The target is a GIY-YIG nuclease family protein from Methylobacteriaceae.

Target sequence: MPFLLARLLHFFRLAIAISFPVPGTSLRVAGDSLTDVQVIAADWADLPRLQAWLAERRYGGVYVLVGRRDGRTRVRVGEGVKLWTRLGDHKADPLLAFVEEVYVLVSPSFHKGATVYLQEQLSEIVQAEPGLDYHKGCGPLAGFPLGDADRKSLDLSVLFGLSLFHAAGLRVLQPSQSRLARQVAALLAEAA

Starting minibinder sequence: DDEFHFFSVYKNADGKIAVYEFQTNTYYDADGNEVTLEEAKESMKDNAAPLDSDGLKEAARKKGGIQTDEFVVAPSVEDLFAALRQ

Predicted starting complex, target first:
Amino acid sequence: MPFLLARLLHFFRLAIAISFPVPGTSLRVAGDSLTDVQVIAADWADLPRLQAWLAERRYGGVYVLVGRRDGRTRVRVGEGVKLWTRLGDHKADPLLAFVEEVYVLVSPSFHKGATVYLQEQLSEIVQAEPGLDYHKGCGPLAGFPLGDADRKSLDLSVLFGLSLFHAAGLRVLQPSQSRLARQVAALLAEAA
Amino acid sequence: DDEFHFFSVYKNADGKIAVYEFQTNTYYDADGNEVTLEEAKESMKDNAAPLDSDGLKEAARKKGGIQTDEFVVAPSVEDLFAALRQ
């Protein structure tokens, strides 16, 4: 059984669902049938609707702010355990006037150590992409130690999150082959 | 030799398929030929909107419907199409 399951995960398929819970607005939710990980996205002008959605569910996670500056796509990555408050603070920040869209990756299980780790992983992906203009924020204080099982679980959340970001409209995240190999190896090891 | 590629697989009402490969930003038609985004949209007719982020947003503005694709991980585009053909 472990041998057969490992062979099946070598060719992995995941059904993606998109919902638009408020017709006529930009607010959209991408999810899958297998995990509790979601991406919620909106135009920056619709931020209050996103904030209400997150606050109702009390979601923490990692966010990606996207816009244009000087002819380039500019990106800011951040995290929070109270995303609705954190994003509200950013709306008032004049240094973030470039922001046109917001994408958040959330799960009911994301605690502070998880959100810090996820921010680090997504920031590495953004910084490695030569076409993106990375907006450096305040760095985190200290990292939070995570056990091997926790890191592997969150690496899978990043892997599934890439597909959900893409489905929600964020197509500029391109992980390196070395990152993909690590993430797929973690997936295959879990299956064994 | 353990490369892995990420794909979105779209299907329309006629059963036609289009494929998008993340790492190369490349679209493929049902025969596995590289095509442009516009060629993929033309072939997908009633389900062309999900093929790019602008089309998806425009559909949301007009319809509000739920749209679905499959996220696929495979060693190569050739392996993907071999699996899709059975």

All structures, and all judgments of whether a change strengthens, weakens or preserves binding, are computed rather than measured.

## Round 1: Position 22

Binder phenylalanine 22 is changed to tryptophan. This loop residue rests against target Ser163 and His166 and makes a backbone hydrogen bond to target Gln174. Predicted affinity goes up, and the variant becomes the reference, the design on which further changes are made and judged.

Trp22 keeps those contacts and adds a hydrogen bond to target His166, so its larger ring with an NH donor probably suits this partly polar patch. Elsewhere, binder Ala59 and Gly65 gain contact with target Phe20, and binder Arg61 with target Thr25, while binder Leu80 leaves target Phe11.

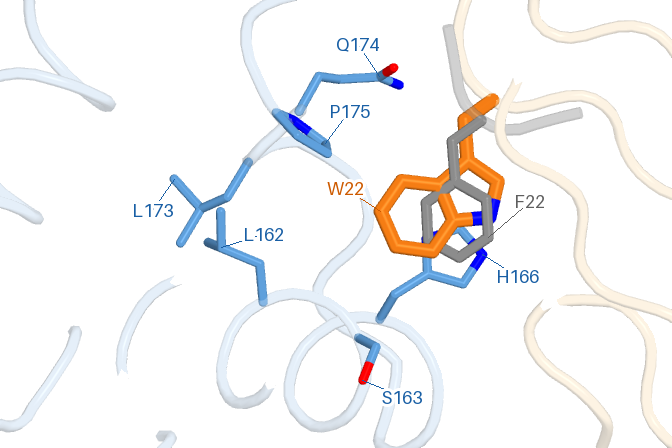
Phenylalanine 22 (gray) to tryptophan (orange), with target residues including Ser163, His166 and Gln174 in blue. Each close-up shows one of several predicted models, with close polar atoms joined by dashes; the discussion ignores those that don't recur across predictions.

## Round 2: Positions 4 and 59

The binder takes phenylalanine 4 to threonine and alanine 59 to tryptophan. Loop residue Phe4 touches target Ala181 and Val184, with a backbone hydrogen bond to Gln177; Ala59, in helix 2, touches target Phe20.

The pair badly hurts predicted binding and is discarded. No reliable complex emerges. Threonine may give up hydrophobic contact, or tryptophan may crowd the target, but the effects cannot be separated.

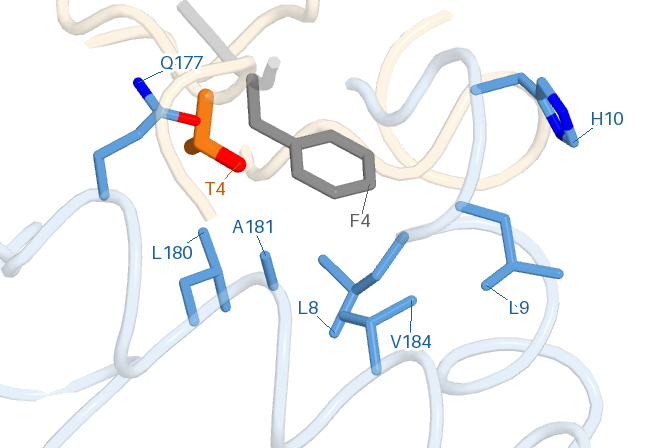
Phenylalanine 4 to threonine, overlaid on the reference pose near target Gln177, Ala181 and Val184.

## Round 3: Positions 63 and 74

Lysine 63 to alanine is paired with alanine 74 to phenylalanine. Binder Lys63, in helix 2, has no lasting target contact, while Ala74, in strand 4, lies against target Phe11.

Incorporating both is expected to reduce affinity sharply, so neither is kept. The binder cannot be placed with confidence. A bulky ring may not fit beside target Phe11, though losing the lysine could also matter.

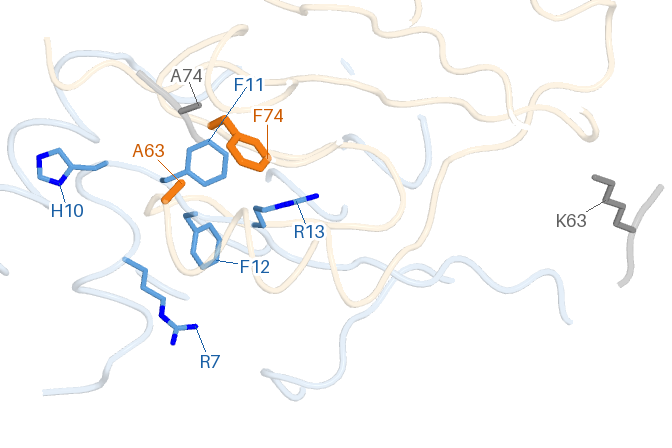
Alanine 74 to phenylalanine and lysine 63 to alanine, overlaid on the reference pose with target His10, Phe11 and Phe12.

## Round 4: Position 66

Binder isoleucine 66, which sits in strand 4 against target Ser19, is changed to threonine. This yields a binder predicted to grip the target more firmly, and it becomes the reference.

Thr66 only grazes target Ile18 and Ser19, and binder Tyr27 loses its hydrogen bond to target Arg171, so the contacts do not explain the gain. Threonine favors strands and may suit a partly exposed site better.

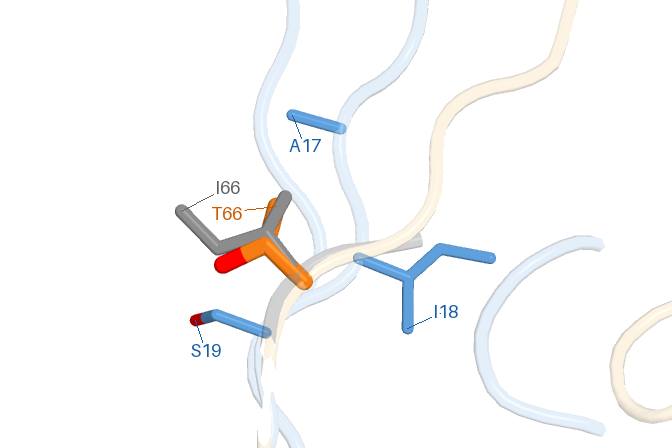
Isoleucine 66 to threonine, beside target Ala17, Ile18 and Ser19.

## Round 5: Positions 59 and 70

The changes are alanine 59 to glycine and glutamate 70 to glutamine. Binder Ala59 touches target Phe20, and Glu70, in strand 4, forms a salt bridge with target Arg13. Put simply, the modelled binder sticks about as before, and the reference stands.

Gly59 has no steady partner, and Gln70 only brushes target Arg13 and Leu14. Neither the methyl group nor the salt bridge appears essential.

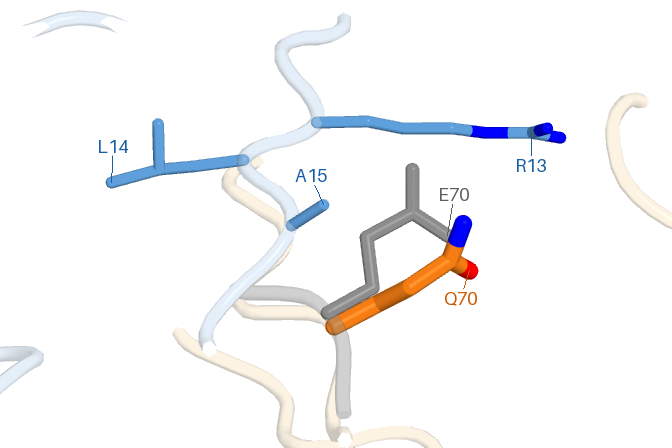
Glutamate 70 to glutamine, beside target Arg13, Leu14 and Ala15.

## Round 6: Position 60

Binder alanine 60, on helix 2 against target Phe20 and Ser26, is changed to leucine. The complex is then predicted to form far less readily, and alanine stays.

There is no trustworthy pose to inspect. The helix probably lies too close to the target here to admit a larger side chain.

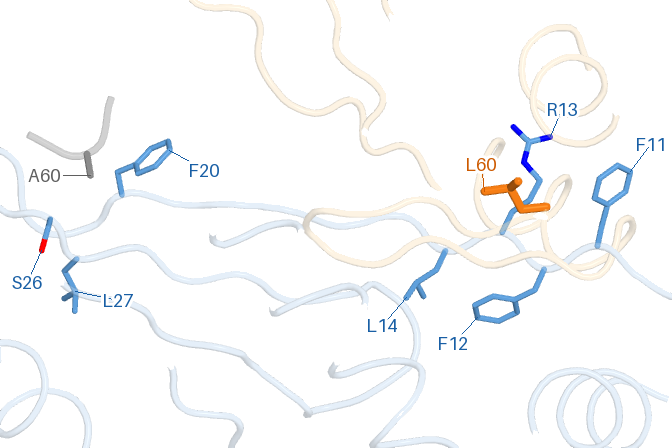
Alanine 60 to leucine, overlaid on the reference pose with target Phe20, Ser26 and Leu27.

## Round 7: Positions 52 and 64

Two binder loop residues change: aspartate 52 to isoleucine and glycine 64 to alanine. Asp52 lightly touches target Arg171, and Gly64 skims target Phe20 and Pro23. Predicted affinity falls steeply, and the pair is dropped.

The binding arrangement becomes uncertain. Aspartate can cap a helix and glycine permits tight turns, so either change might disturb the loops flanking helix 2.

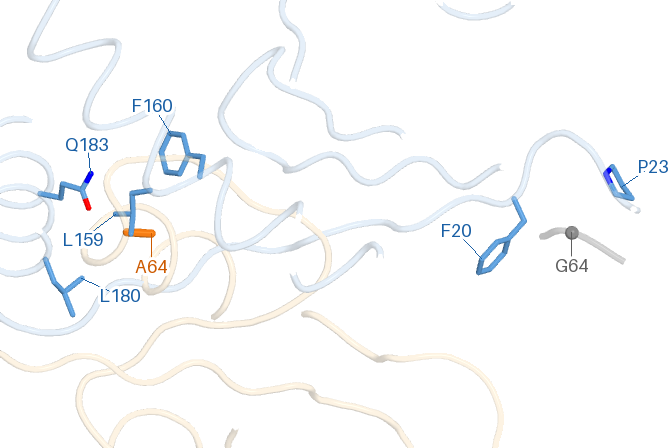
Glycine 64 to alanine, overlaid on the reference pose with target Phe20 and Pro23.

## Round 8: Position 63

Binder lysine 63, which has no persistent partner on the target, is changed to valine. This greatly hurts computed binding, and lysine is retained.

No dependable pose results, and the contacts offer no explanation. Both variants lacking Lys63 fare badly, so its long, charged side chain may support the binder's own structure. The loss in round 3 therefore cannot simply be blamed on binder Phe74.

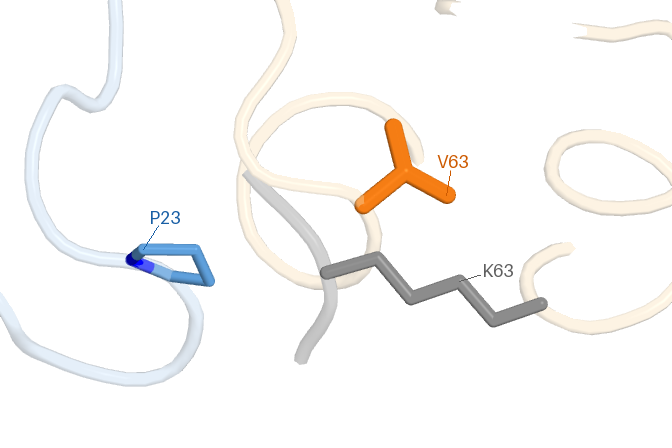
Lysine 63 to valine, with target Pro23.

## Round 9: Position 61

Arginine 61, in binder helix 2, is changed to leucine. The arginine forms salt bridges with target Asp43 and Asp46, touches Ser26, and makes backbone hydrogen bonds with Gly24 and Thr25. Incorporating leucine is expected to leave affinity about the same, and it is not adopted.

Leu61 merely rests on target Thr25. The lost salt bridges may be worth little because water competes for exposed charges.

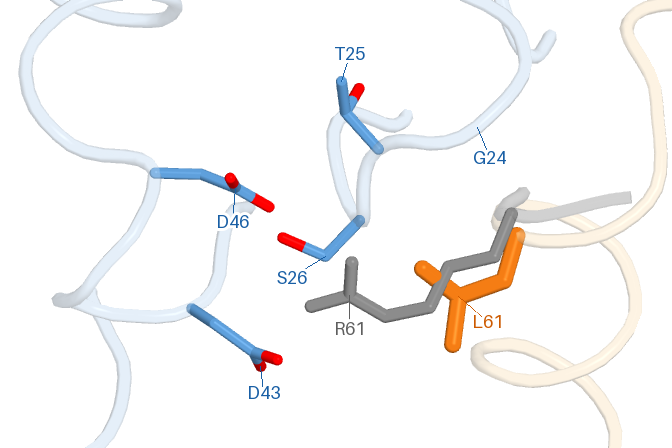
Arginine 61 to leucine, near target Thr25, Asp43 and Asp46.

## Round 10: Position 60

Binder alanine 60, facing target Phe20 and Ser26, is changed to tyrosine. The resulting binder is predicted to grip far less firmly than the reference and is set aside.

It finds no convincing position on the target. With aliphatic and aromatic replacements faring alike, lack of room is the likeliest cause.

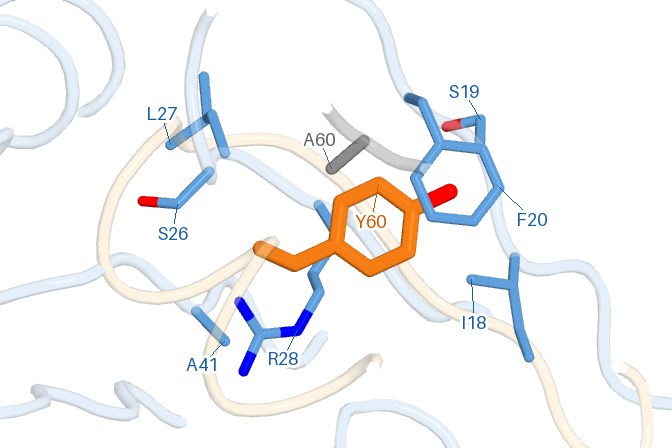
Alanine 60 to tyrosine, overlaid on the reference pose near target Phe20, Ser26 and Arg28.

## Round 11: Position 22

Binder tryptophan 22 is changed to proline. Its ring lies on target Leu162, Ser163 and His166, alongside the backbone hydrogen bond to Gln174. In short, the modelled binder sticks much less tightly, so tryptophan remains.

The complex is no longer well defined. Proline removes the broad aromatic surface and constrains the backbone, either of which could undo this loop's fit.

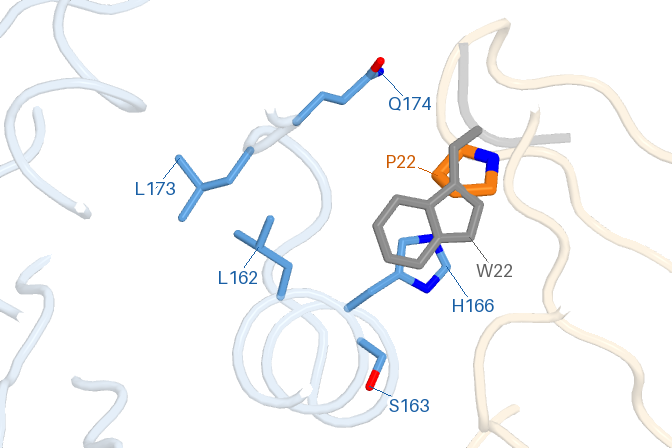
Tryptophan 22 to proline, overlaid on the reference pose near target Leu162, Ser163 and His166.

## Round 12: Position 71

Phenylalanine 71, in binder strand 4, is changed to serine. The ring contacts target Leu14, Ile16 and Ser163, while the backbone pairs with Leu14. After the change, the complex is predicted to form about as readily, and the reference is unchanged.

Ser71 preserves the pairing and hydrogen-bonds to target Ser163. Binder Tyr20 and Tyr27 gain contacts with target Arg171, while binder Thr68 and Pro75 lose theirs with target Ala17 and His10. The new interactions may offset the missing ring.

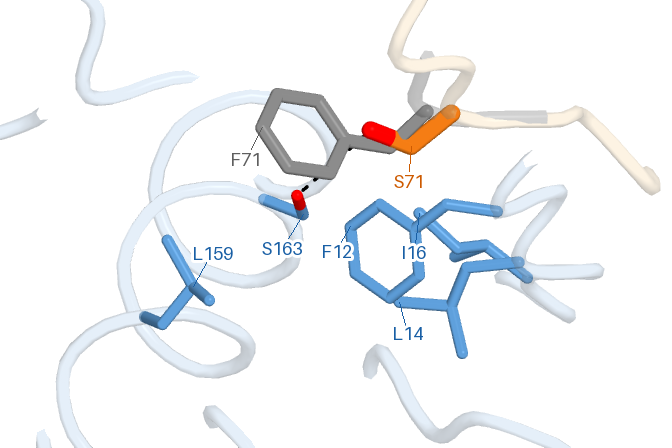
Phenylalanine 71 to serine, among target Leu14, Ile16 and Ser163.

## Round 13: Positions 6 and 71

Phenylalanine 6 to tryptophan accompanies phenylalanine 71 to tyrosine. Binder Phe6, in strand 1, touches target Leu159, Pro175 and Leu180; binder Phe71 touches target Leu14, Ile16 and Ser163. Predicted affinity goes down, and neither change is kept.

Trp6 additionally reaches target Leu162, while Tyr71 keeps its backbone bond to target Leu14 but stops packing against it. Binder Thr68, Pro75 and Ala83 also lose contacts. Extra bulk at either site may nudge strand 4 out of place.

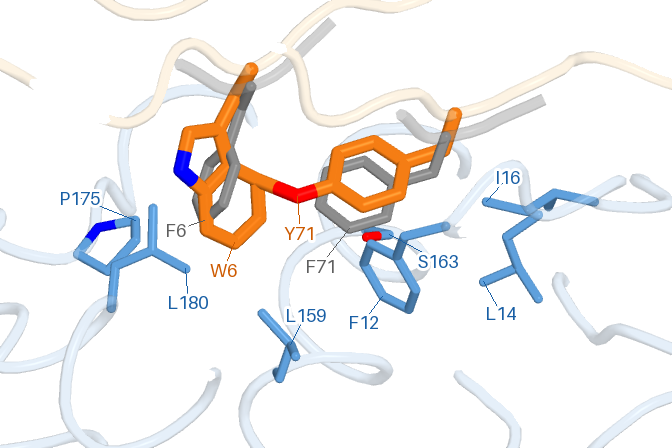
Phenylalanine 71 to tyrosine and phenylalanine 6 to tryptophan, with target Leu14, Ile16, Leu159 and Leu180.

## Round 14: Position 52

Binder aspartate 52, in glancing contact with target Arg171, is changed to tyrosine. Computed binding suffers severely, and the change is rejected.

No reliable pose is found. Both variants lacking Asp52 fare poorly, consistent with a role in stabilizing the start of helix 2.

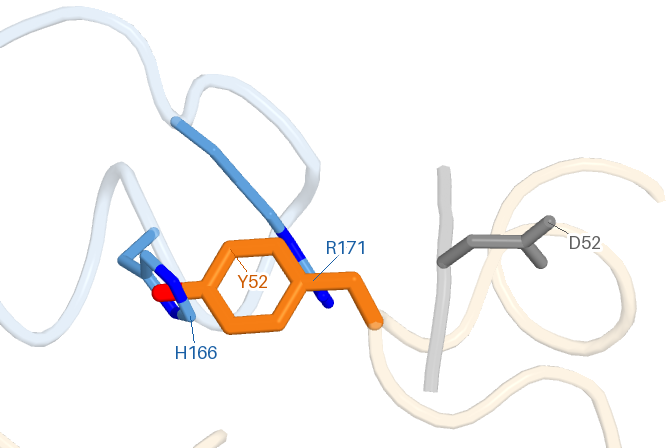
Aspartate 52 to tyrosine, overlaid on the reference pose near target His166 and Arg171.

## Round 15: Positions 10 and 73

The binder takes tyrosine 10 to asparagine and valine 73 to serine. Tyr10, in strand 1, grazes target His166 and Arg171; Val73, in strand 4, meets target Phe12 through both side chain and backbone. Incorporating the pair is expected to boost affinity, and both changes enter the reference.

Asn10 hydrogen-bonds to target Arg171, and Ser73 keeps only the backbone bond. Binder Tyr20 shifts from target His166 to Arg171, and binder Lys57 and Asp69 gain packing against target Asp43 and Ala167, respectively. Binder Phe6 loses target Pro175, and binder Ser8 its bond to target His166. Better engagement of Arg171 may explain the gain, but neither change is tested alone.

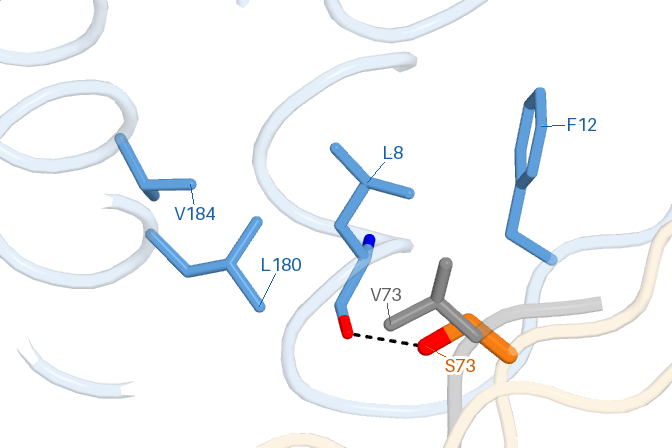
Valine 73 to serine, with target Leu8, Phe12, Leu180 and Val184.

## Round 16: Position 20

Tyrosine 20, in binder strand 2, is changed to alanine. The tyrosine leans on target Arg171 and hydrogen-bonds to Gln174. This yields a binder with a far weaker predicted grip, so tyrosine stays.

Its placement is uncertain, but a methyl group presumably replaces neither the ring's packing nor the hydrogen bond.

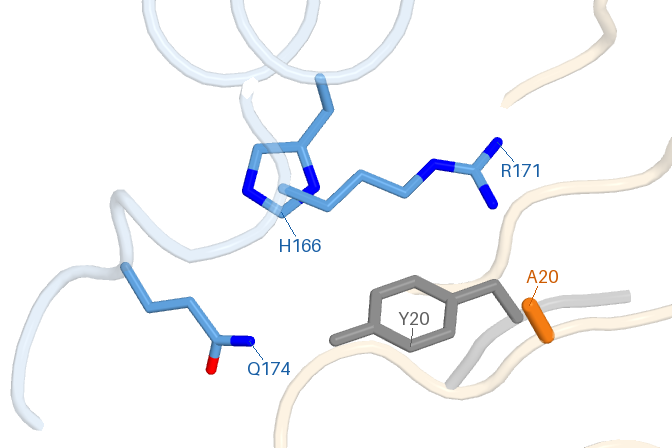
Tyrosine 20 to alanine, overlaid on the reference pose near target His166, Arg171 and Gln174.

## Round 17: Position 69

Aspartate 69, in binder strand 4, is changed to methionine. The aspartate pairs with target Ile16 through the backbone and touches Ala167. Put simply, the binder is predicted to stick much as before, and the reference stands.

Met69 keeps both contacts and adds side-chain packing against target Ile16. Backbone pairing seems to matter more here than side-chain identity.

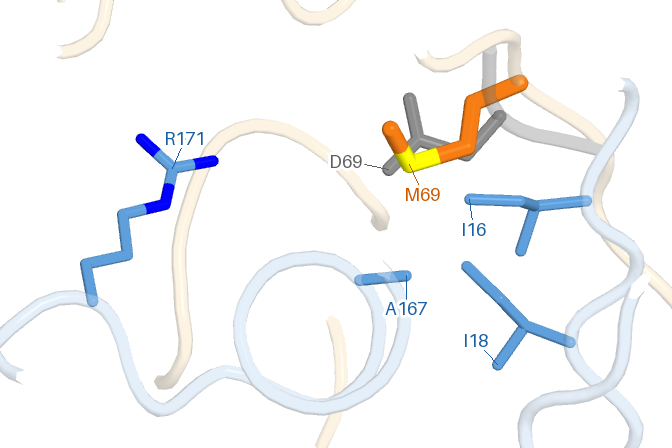
Aspartate 69 to methionine, near target Ile16 and Ala167.

## Round 18: Positions 3 and 59

Glutamate 3 to phenylalanine is combined with alanine 59 to leucine. Binder Glu3, in a loop, touches target Gln177, and binder Ala59 touches target Phe20. With these changes, the modelled complex forms far less readily, and both are discarded.

No credible pose remains. Crowding at position 59 would fit the loss with tryptophan and the tolerance of glycine, but each of these variants carries a second change.

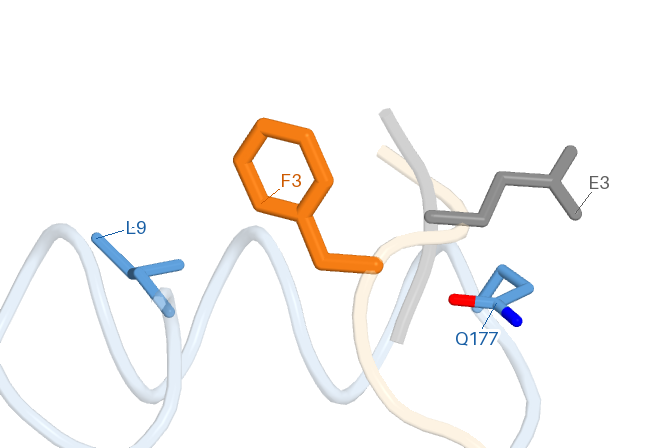
Glutamate 3 to phenylalanine, overlaid on the reference pose near target Leu9 and Gln177.

## The resulting design

The best design comes from round 15 and carries phenylalanine 22 to tryptophan, isoleucine 66 to threonine, tyrosine 10 to asparagine and valine 73 to serine. It is predicted to bind far better than the starting design, with a confidently modelled interface.

Final sequence: DDEFHFFSVNKNADGKIAVYEWQTNTYYDADGNEVTLEEAKESMKDNAAPLDSDGLKEAARKKGGTQTDEFVSAPSVEDLFAALRQ

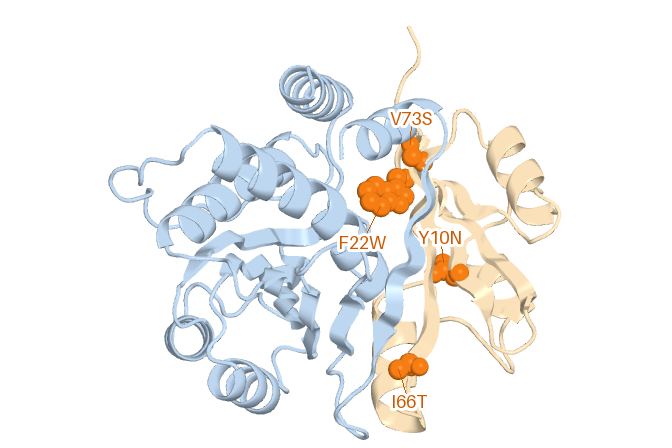
The final complex, with the target pale blue, the binder pale orange and side chains that differ from the start as orange spheres.

The predictions favor a binder whose residues 65, 67, 69, 71 and 73 pair, backbone to backbone, with target Phe20, Ile18, Ile16, Leu14 and Phe12. Several side chains along this stretch can vary, and threonine is preferred to isoleucine at 66.

Side-chain demands appear stricter elsewhere. The models favor binder Trp22 against target Ser163 and His166, and binder Tyr20 against target Arg171 and Gln174, possibly helped by a small polar residue at 10. Binder Phe4 and Phe6 cover the hydrophobic surface around target Leu180 and seem worth keeping, though each is changed only in a pair.

On helix 2, the predictions favor alanine at 60 and probably a small residue at 59, both facing target Phe20. They argue against adding bulk there, against removing the rings at 20 and 22, and against replacing binder Asp52 or Lys63 with hydrophobic residues, even though those two make little or no contact with the target.